# Minibinder mutations against a Paracoccaceae PepSY domain-containing protein

The target was a PepSY domain-containing protein from Paracoccaceae.

Target sequence: MRRILTTFALALVLTAGAARADNDCRVPAADWQPREAVLALAKDRGWTVTRIETDDGCYEVRGRDSEGRKLKARLDPAALAIIKLKLGEGECSVPMADWQPREAVQTLAKHNGWAVQRIKIDDGCYKILGRDGAGRKIEIALDPATLAVVETGYEFEEGDPGRFLAPGPAGTDGDSVGGLPAPDGGSAPE

Starting minibinder sequence: NKEEIEEIIEELEEILAVIKAMIYALANGDNYGEESEKMIDFLWEEYKAYHAELVEYQKLLAQQ

The predicted pose of the binder on its target:
């Protein structure tokens, strides 16, 4: 009885630690840039911010880009580097009975030159996780009935120049994140 | 009769909800791989079969 209770308590502690270790940012609070710096950076990029939240130790910015697309950006709270960027509306409401089969999703990915690592189901959409032809990590949300692209996502790795929102000294290589291209080959719905 | 048809519809809806939850768990789970893909494809076929049954009972109910 006593040993079972001790083991159960230890398991709870480990579970809490594991949940924290799975996430994107591990920056001490003293090293965080203030929310005002996030707003200034968003304004410099032409983003209209509707929310700034803290999620899993990162900043999460929601709004619209300069082209009016829904935007969700996950930022390192110290460097303000983009960790993940999503453009578009990744919610689908088609009943599962009307979905195209997973084989059609893989065929679409092949035609677009995407290397598929997995197909998830998220917010009622198919979501392709993989890499584009340039080797960049992508997340593509598809309407499950039409296979139209409804959301384009990028995950930036350390050293990827697309991580930085601020302009470079010359104003060329780091001056626009909102201009990231859609993954190749898919016809955009309307 | 109508009451029996309604009970069957409720049961089919519960089965479909469970199959959908299993597909979502496998598609989004940490141990994704070839075995989970095969199970998803199997569950997808089961989902379609039960859904076709649900549609037939819904038609029957509408005739009551």
């Amino acid at each position: 009885m006593r040993r079972i209770l001790t083991t159960f308590a230890l398991a709870l502690v480990l579970t809490a630690g594991a949940a924290r270790a799975d996430n994107d940012c591990r920056v001490p609070a003293a090293d965080w840039q203030p929310r005002e710096a996030v707003l200034a950076l968003a304004k410099d990029r032409g983003w209209t911010v509707t929310r700034i939240e803290t999620d899993d130790g990162c900043y999460e910015v929601r709004g619209r880009d300069s082209e009016g697309r829904k935007l969700k950006a996950r930022l390192d709270p110290a460097a303000l580097a983009i960790i993940k960027l999503k453009l578009g509306e990744g919610e689908c409401s088609v009943p599962m009975a009307d979905w195209q089969p997973r084989e059609a999703v893989q065929t679409l990915a092949k035609h677009n030159g995407w290397a598929v690592q997995r197909i998830k189901i998220d917010d009622g959409c198919y979501k392709i996780l993989g890499r584009d032809g340039a080797g960049r990590k992508i997340e593509i949300a598809l309407d499950p009935a039409t296979l139209a692209v409804v959301e384009t996502g990028y995950e930036f790795e350390e050293g990827d120049p697309g991580r930085f929102l601020a302009p470079g000294p010359a104003g060329t290589d780091g001056d626009s994140v909102g201009g990231l291209p859609a993954p190749d080959g898919g016809s955009a719905p309307e | 009769n109508k009451e029996e048809i309604e009970e069957i519809i409720e049961e089919l809806e519960e089965i479909l909800a469970v199959i959908k939850a299993m597909i979502y768990a496998l598609a989004n789970g940490d141990n994704y791989g070839e075995e989970s893909e095969k199970m998803i494809d199997f569950l997808w076929e089961e989902y379609k079969a039960y859904h076709a049954e649900l549609v037939e009972y819904q038609k029957l109910l509408a005739q009551q």

All structures and binding effects described here were predicted by computation, and none was measured in the laboratory.

## Around target M96 and R102

The first mutant combined D41W, W44L and H51Q in the binder's second helix, and its predicted binding was reduced relative to the starting design. In that design, binder D41 formed a salt bridge with target R102, W44 lay against target M96 and W99, and H51 touched target A97. The mutant could not be placed reliably on the target, so its new contacts were unknown. Trading a carboxylate for a bulky indole beside an arginine may have been costly, but the three effects could not be separated. The starting design remained the parent sequence, the best so far and the base for the next mutant.

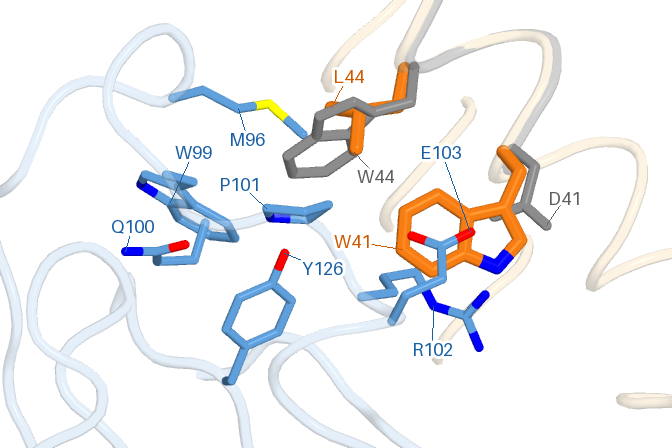
Binder mutations W44L and D41W, laid onto the parent's pose near target M96, W99 and R102, with old side chains in gray, new ones in orange and target residues in blue. Here and below, any dashes link polar atoms that lie close in one sampled model; the text goes by what most predictions agree on, which may be fewer bonds.

With Y24F, Y32F and E37Q together, predicted binding was greatly reduced. Binder Y24, in the first helix, had rested on target M96 and I121. Y32, in the loop between the helices, had packed against target R118 and hydrogen-bonded to R102, while E37, in the second helix, had formed a salt bridge with that same R102. No dependable pose emerged for the mutant. Removing the Y32 hydroxyl and the E37 charge at once plausibly left the arginine short of polar partners, although Y24F may also have contributed. All three mutations were dropped.

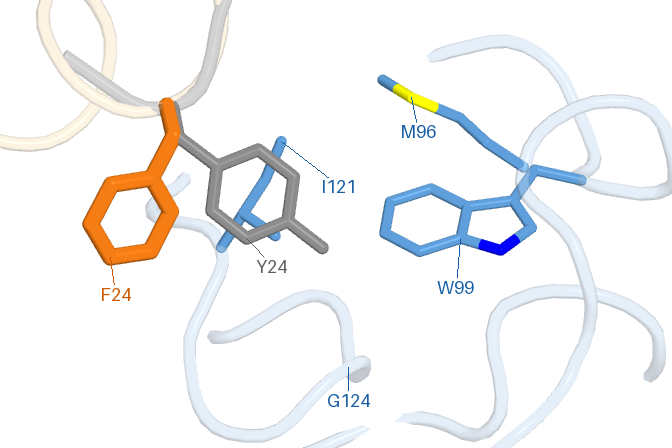
Binder Y24F, overlaid on the parent's pose beside target M96, W99 and I121.

E46Q, in the second helix, improved predicted binding. Neither the glutamate nor the glutamine made a lasting contact with the target. Elsewhere, binder E37 began to pack against target R102, W44 reached target P101, and the hydrogen bond from Y32 to R102 disappeared. Removing a negative charge from an acidic binder could have had an indirect effect, but the contacts offered no clear explanation. E46Q entered the parent sequence.

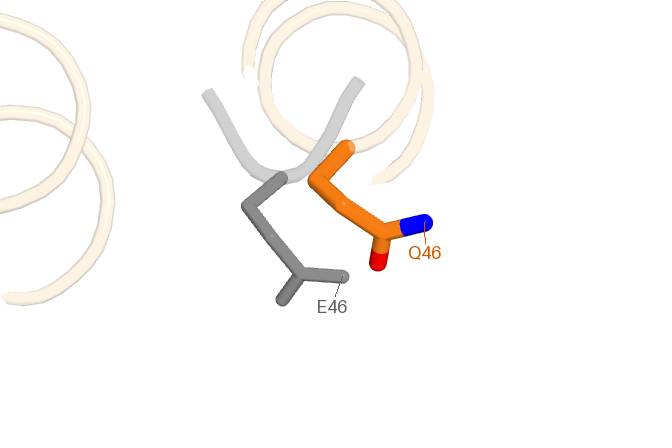
Binder E46Q, with no target residue near enough to be drawn.

## Target I121 and the binder's second helix

The next mutant carried A27R alone, and predicted binding was sharply reduced. Binder A27, toward the loop end of the first helix, hydrogen-bonded through its backbone to target R118 and set its methyl group against I121, both in the target's strands. The arginine mutant had no trustworthy pose. A long side chain probably could not fit where the helix came so close to the target, and a positive charge near target R118 and K120 may have added to the difficulty. Alanine was kept.

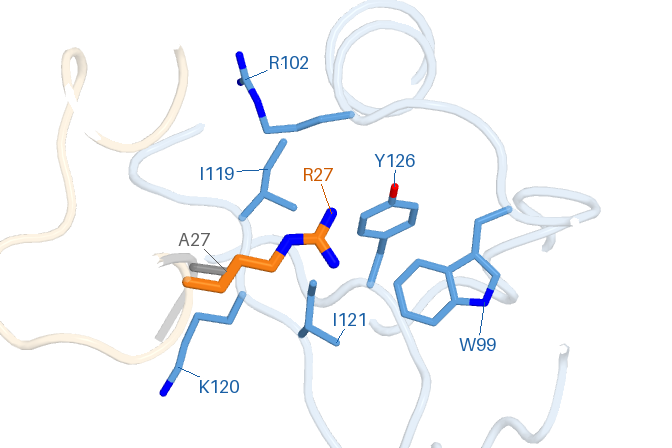
Binder A27R, superimposed on the parent's pose near target R102, I119, K120 and I121.

Y47M also reduced predicted binding. In the second helix, binder Y47 had covered both M96 and A97 of the target, whereas methionine reached only M96. The pose shifted as well: binder I40 came against target R102, but the D41 salt bridge to R102 was lost, along with the packing of E37 on R102 and of W44 on P101. The broad, rigid ring seemed better suited than a flexible chain to spanning this nonpolar patch and holding the helix in place. The parent sequence retained Y47.

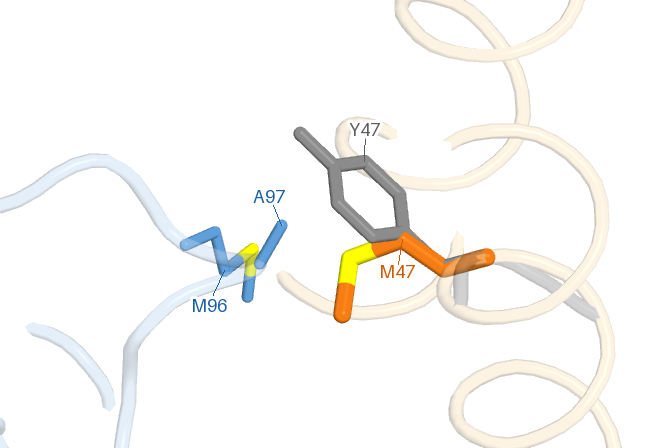
Binder Y47M beside target M96 and A97, with the old binder laid onto the new pose.

For the combination of Y32W, E37D and W44I, predicted binding was reduced. Tryptophan at binder position 32 still leaned on target R118, but lacked the hydrogen bond that Y32 made to the backbone of target I119 in the parent sequence. The shorter D37 preserved both the packing and the salt bridge with target R102. I44 gave up the contacts of W44 with target M96, W99 and P101 and only grazed Y126, while binder K48 gained a hydrogen bond to the W99 backbone. The changes at positions 32 and 44 looked the likelier causes, though neither was isolated. The mutant was set aside.

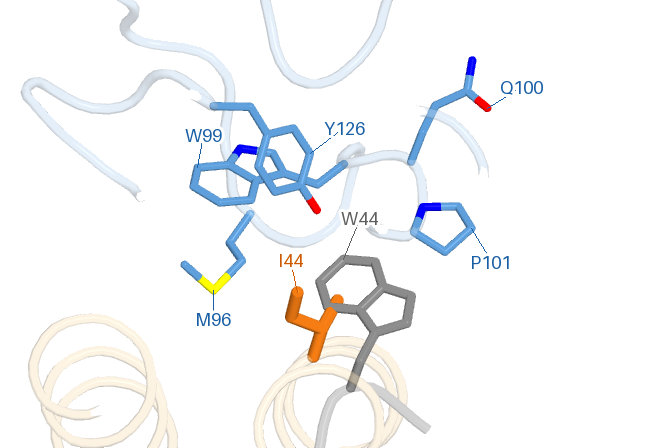
Binder W44I near target M96, W99, P101 and Y126.

W44L was then tried by itself, and it improved predicted binding. Leucine kept the contact with target M96 while letting go of W99 and P101. Around it, binder I40 packed against target R102, and K48 both settled on A97 and hydrogen-bonded to the W99 backbone. A smaller side chain that still reached M96 may have allowed the second helix to seat better. The I44 mutant had gained the same K48 bond but missed M96, so that bond alone was no guarantee of improvement. The result also suggested that D41W or H51Q had hurt the first mutant, although its parent was different. W44L joined E46Q in the parent sequence.

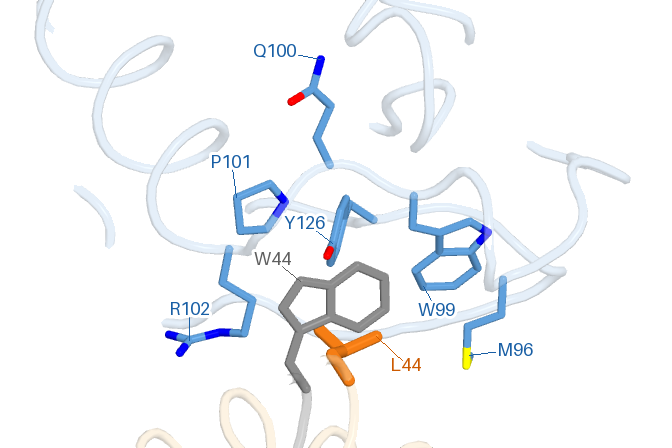
Binder W44L beside target M96, W99, P101 and R102.

Reversing a charge with E56K left predicted binding essentially unchanged. This position, far along the binder's second helix, had no persistent contact with the target as either glutamate or lysine. Making the binder less acidic was evidently not enough in itself. The mutation was not carried forward.

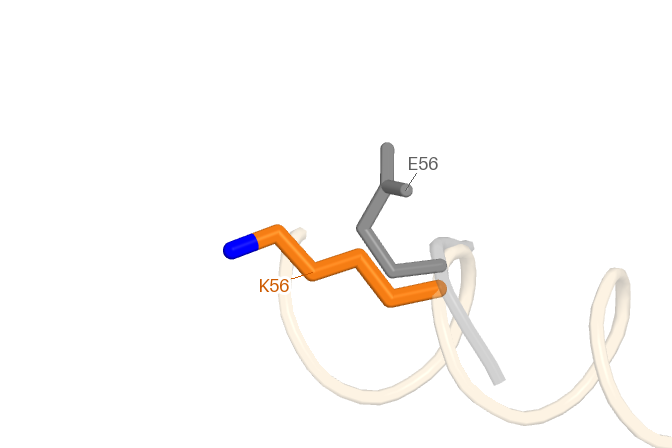
Binder E56K, which had no target residue close enough to show.

## The target's strands and the binder's first helix and loop

A27V greatly reduced predicted binding. Valine kept the backbone hydrogen bond to target R118 and the contact with I121, and it also touched K120. Other binder residues lost their hold, however: N28 no longer hydrogen-bonded to the I121 backbone, the G29 backbone let go of R118, and I40 left R102. Even this modest increase in bulk appeared to push the binder away from the strand, and hydrogen bonds tolerate little change in distance. A27 stayed in the parent sequence.

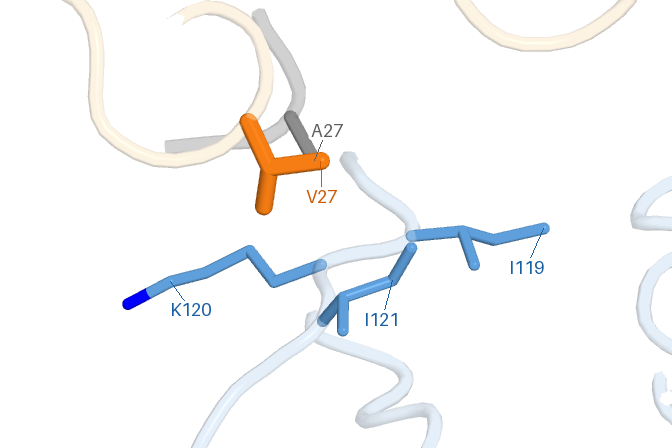
Binder A27V against target I119, K120 and I121.

When I23E, A27S and Y32F were combined, predicted binding was again much reduced. In the parent sequence, binder I23 in the first helix lay on target M96, A27 met I121 and R118, and Y32 packed on R118 while bonding to the I119 backbone. The mutant's position on the target was too uncertain to assign contacts. Each mutation had a plausible cost: a charge against methionine, a hydroxyl in a close nonpolar contact, and a ring unable to donate the tyrosine's hydrogen bond. Their shares could not be told apart, and none was kept.

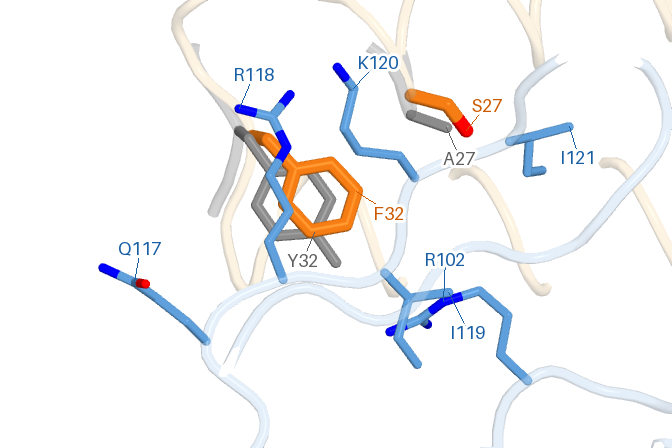
Binder A27S and Y32F, laid onto the parent's pose near target R118, I119 and I121.

A27I produced a large reduction in predicted binding. Isoleucine retained the backbone bond to target R118 and extended the packing from I121 to I119 and K120. Meanwhile, binder Y32 lost its hydrogen bond to the I119 backbone, and I40 came off target R102. As with valine, wider contact at position 27 came at the expense of contacts elsewhere, which pointed to a lack of room. The parent sequence stood.

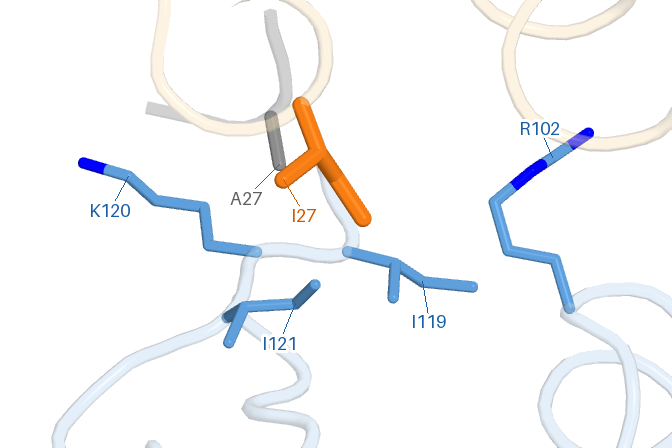
Binder A27I among target R102, I119, K120 and I121.

The mutant with Y24F, N28E and Y32H had strongly reduced predicted binding. Binder Y24 had covered target M96 and I121, N28 had packed on K120 and hydrogen-bonded to the I121 backbone, and Y32 had engaged R118 and the I119 backbone. No reliable complex was obtained. Glutamate might seem a good partner for K120, but its side chain cannot donate a hydrogen bond as asparagine's can, and histidine has a shorter reach than tyrosine. Disrupted bonding along the strand was therefore one possible cause, with Y24F again unresolved. These mutations were discarded.

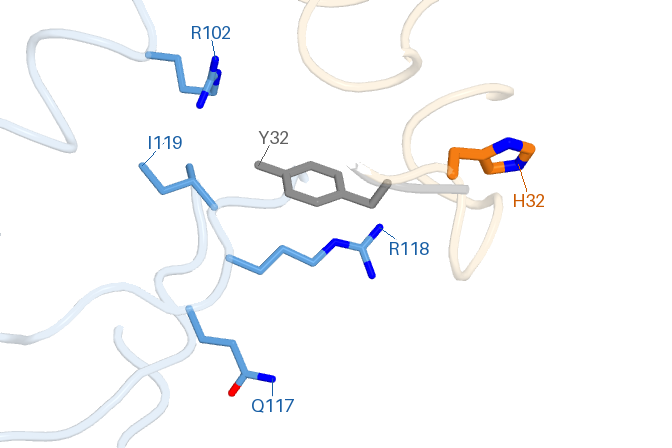
Binder Y32H near target R102, Q117, R118 and I119.

Predicted binding was about the same after E11I. Position 11, in the binder's first helix, made no steady contact with the target before or after, so the added nonpolar surface apparently had nothing to pack against. The parent sequence kept E11.

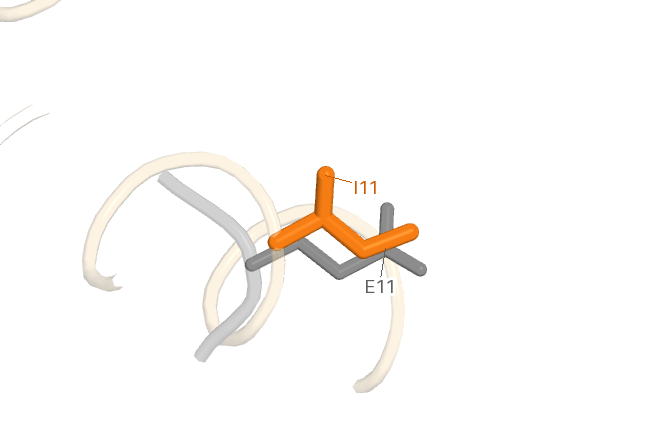
Binder E11I, with no target residue within drawing range.

## Target R102, E103 and the surface around I121

D41S, E45K and E53I, all in the second helix, together improved predicted binding. Binder position 41 exchanged its salt bridge with target R102 for a serine hydrogen bond to the adjacent E103. E37 stopped packing against R102 but kept its salt bridge, and positions 45 and 53 had no regular target contact in either form. A small neutral donor may have suited the neighborhood of E103 better than a carboxylate did. The mutant also shed three acidic side chains and gained a basic one, so serine could not be given sole credit. All three mutations passed into the parent sequence.

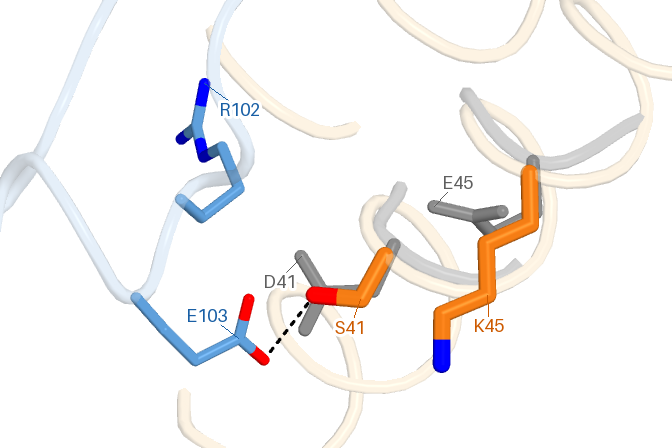
Binder D41S and E45K, shown with target R102 and E103.

Y24L made no appreciable difference to predicted binding. In the current parent sequence, binder Y24 touched target M96, W99 and I121, while leucine touched only I121. The ring and its hydroxyl thus seemed dispensable, perhaps because several other binder residues covered M96. This made Y24F a less likely culprit in the earlier combinations, without clearing it. With nothing gained, tyrosine was retained.

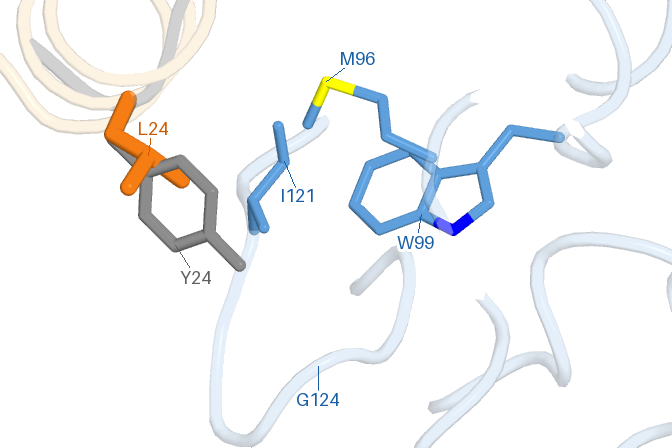
Binder Y24L beside target M96, W99 and I121.

With E37S alone, predicted binding was greatly reduced. The salt bridge from binder E37 to target R102 became a hydrogen bond from serine, and binder Y32 also hydrogen-bonded to the arginine. These neutral partners apparently could not replace the charge, especially now that D41 was gone. That reading agreed with the large reduction for the mutant containing E37Q, and with the smaller one for the mutant containing E37D, which kept the salt bridge, though both carried other mutations. E37 remained.

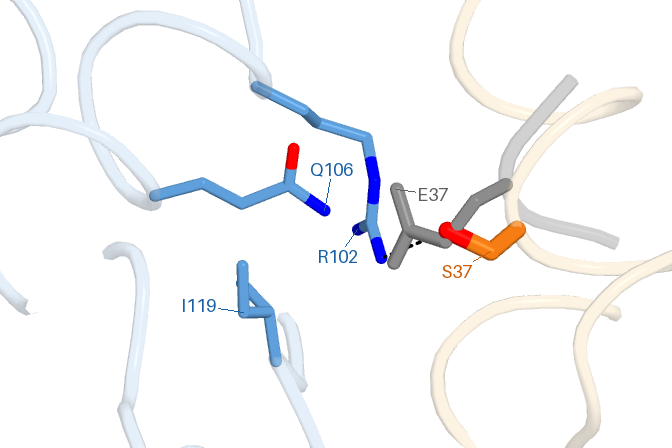
Binder E37S near target R102, Q106 and I119.

Combining A27Y, G29W and I40D reduced predicted binding by a wide margin. Binder Y27 spread beyond target I121 to R102, I119, K120 and Y126, and positions 27 and 29 both kept their backbone bonds to R118. D40 replaced the nonpolar contact of I40 with a salt bridge to R102, and binder Y32 and E37 made further contact with that arginine. Yet binder N28 came off target K120, and Y32 lost its bond to the I119 backbone. Crowding at position 27 would fit the earlier single mutants, but G29W or I40D could equally have contributed. The parent sequence was left as it was.

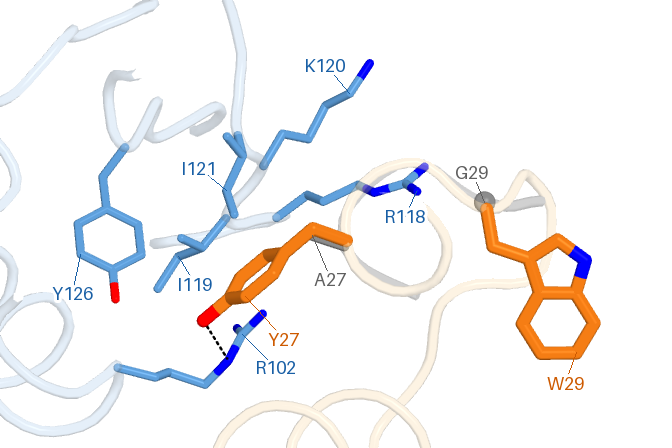
Binder A27Y and G29W near target R102, R118, I119, K120, I121 and Y126.

## The resulting complex

The best design overall carried D41S, W44L, E45K, E46Q and E53I, all in the second helix. Its predicted binding was greatly improved over the starting design, and its interface was modelled with confidence.

Final minibinder sequence: NKEEIEEIIEELEEILAVIKAMIYALANGDNYGEESEKMISFLLKQYKAYHAILVEYQKLLAQQ

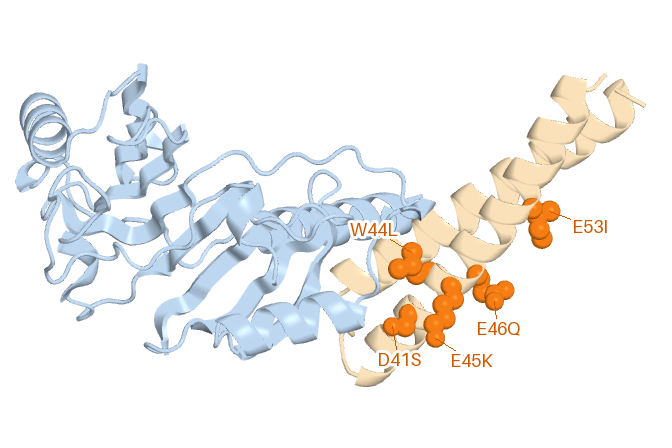
The whole final complex, with the target in pale blue, the binder in pale orange and the side chains that differ from the start as orange spheres.

## What the predictions favored at this site

Along the target strand from R118 to I121, the predictions favored a close approach. Alanine at binder position 27 outperformed each larger residue tried alone, even those that touched more of the target. Around it, N28 and Y32 hydrogen-bonded to the target backbone, and the backbones of A27 and G29 bonded to R118. N28, G29 and Y32 were changed only in combinations, so the case for preserving each was less direct.

At target R102, the predictions favored an acidic side chain at binder position 37, with nonpolar I40 alongside. A further salt bridge from position 41 was not required, and serine there reached target E103 as part of an improved combination.

Target M96 and A97 were covered by binder K20, I23, Y24, L44, Y47, K48 and H51, with K48 also bonding to the W99 backbone. Here the predictions preferred leucine to tryptophan at position 44 and tyrosine to methionine at 47, while position 24 accepted either tyrosine or leucine. Away from the interface, removing acidic residues accompanied gains at positions 45, 46 and 53 but made no difference at 11 or 56. The changes to avoid, on these predictions, were added bulk at position 27, loss of the negative charge at 37 and, less severely, loss of the ring at 47.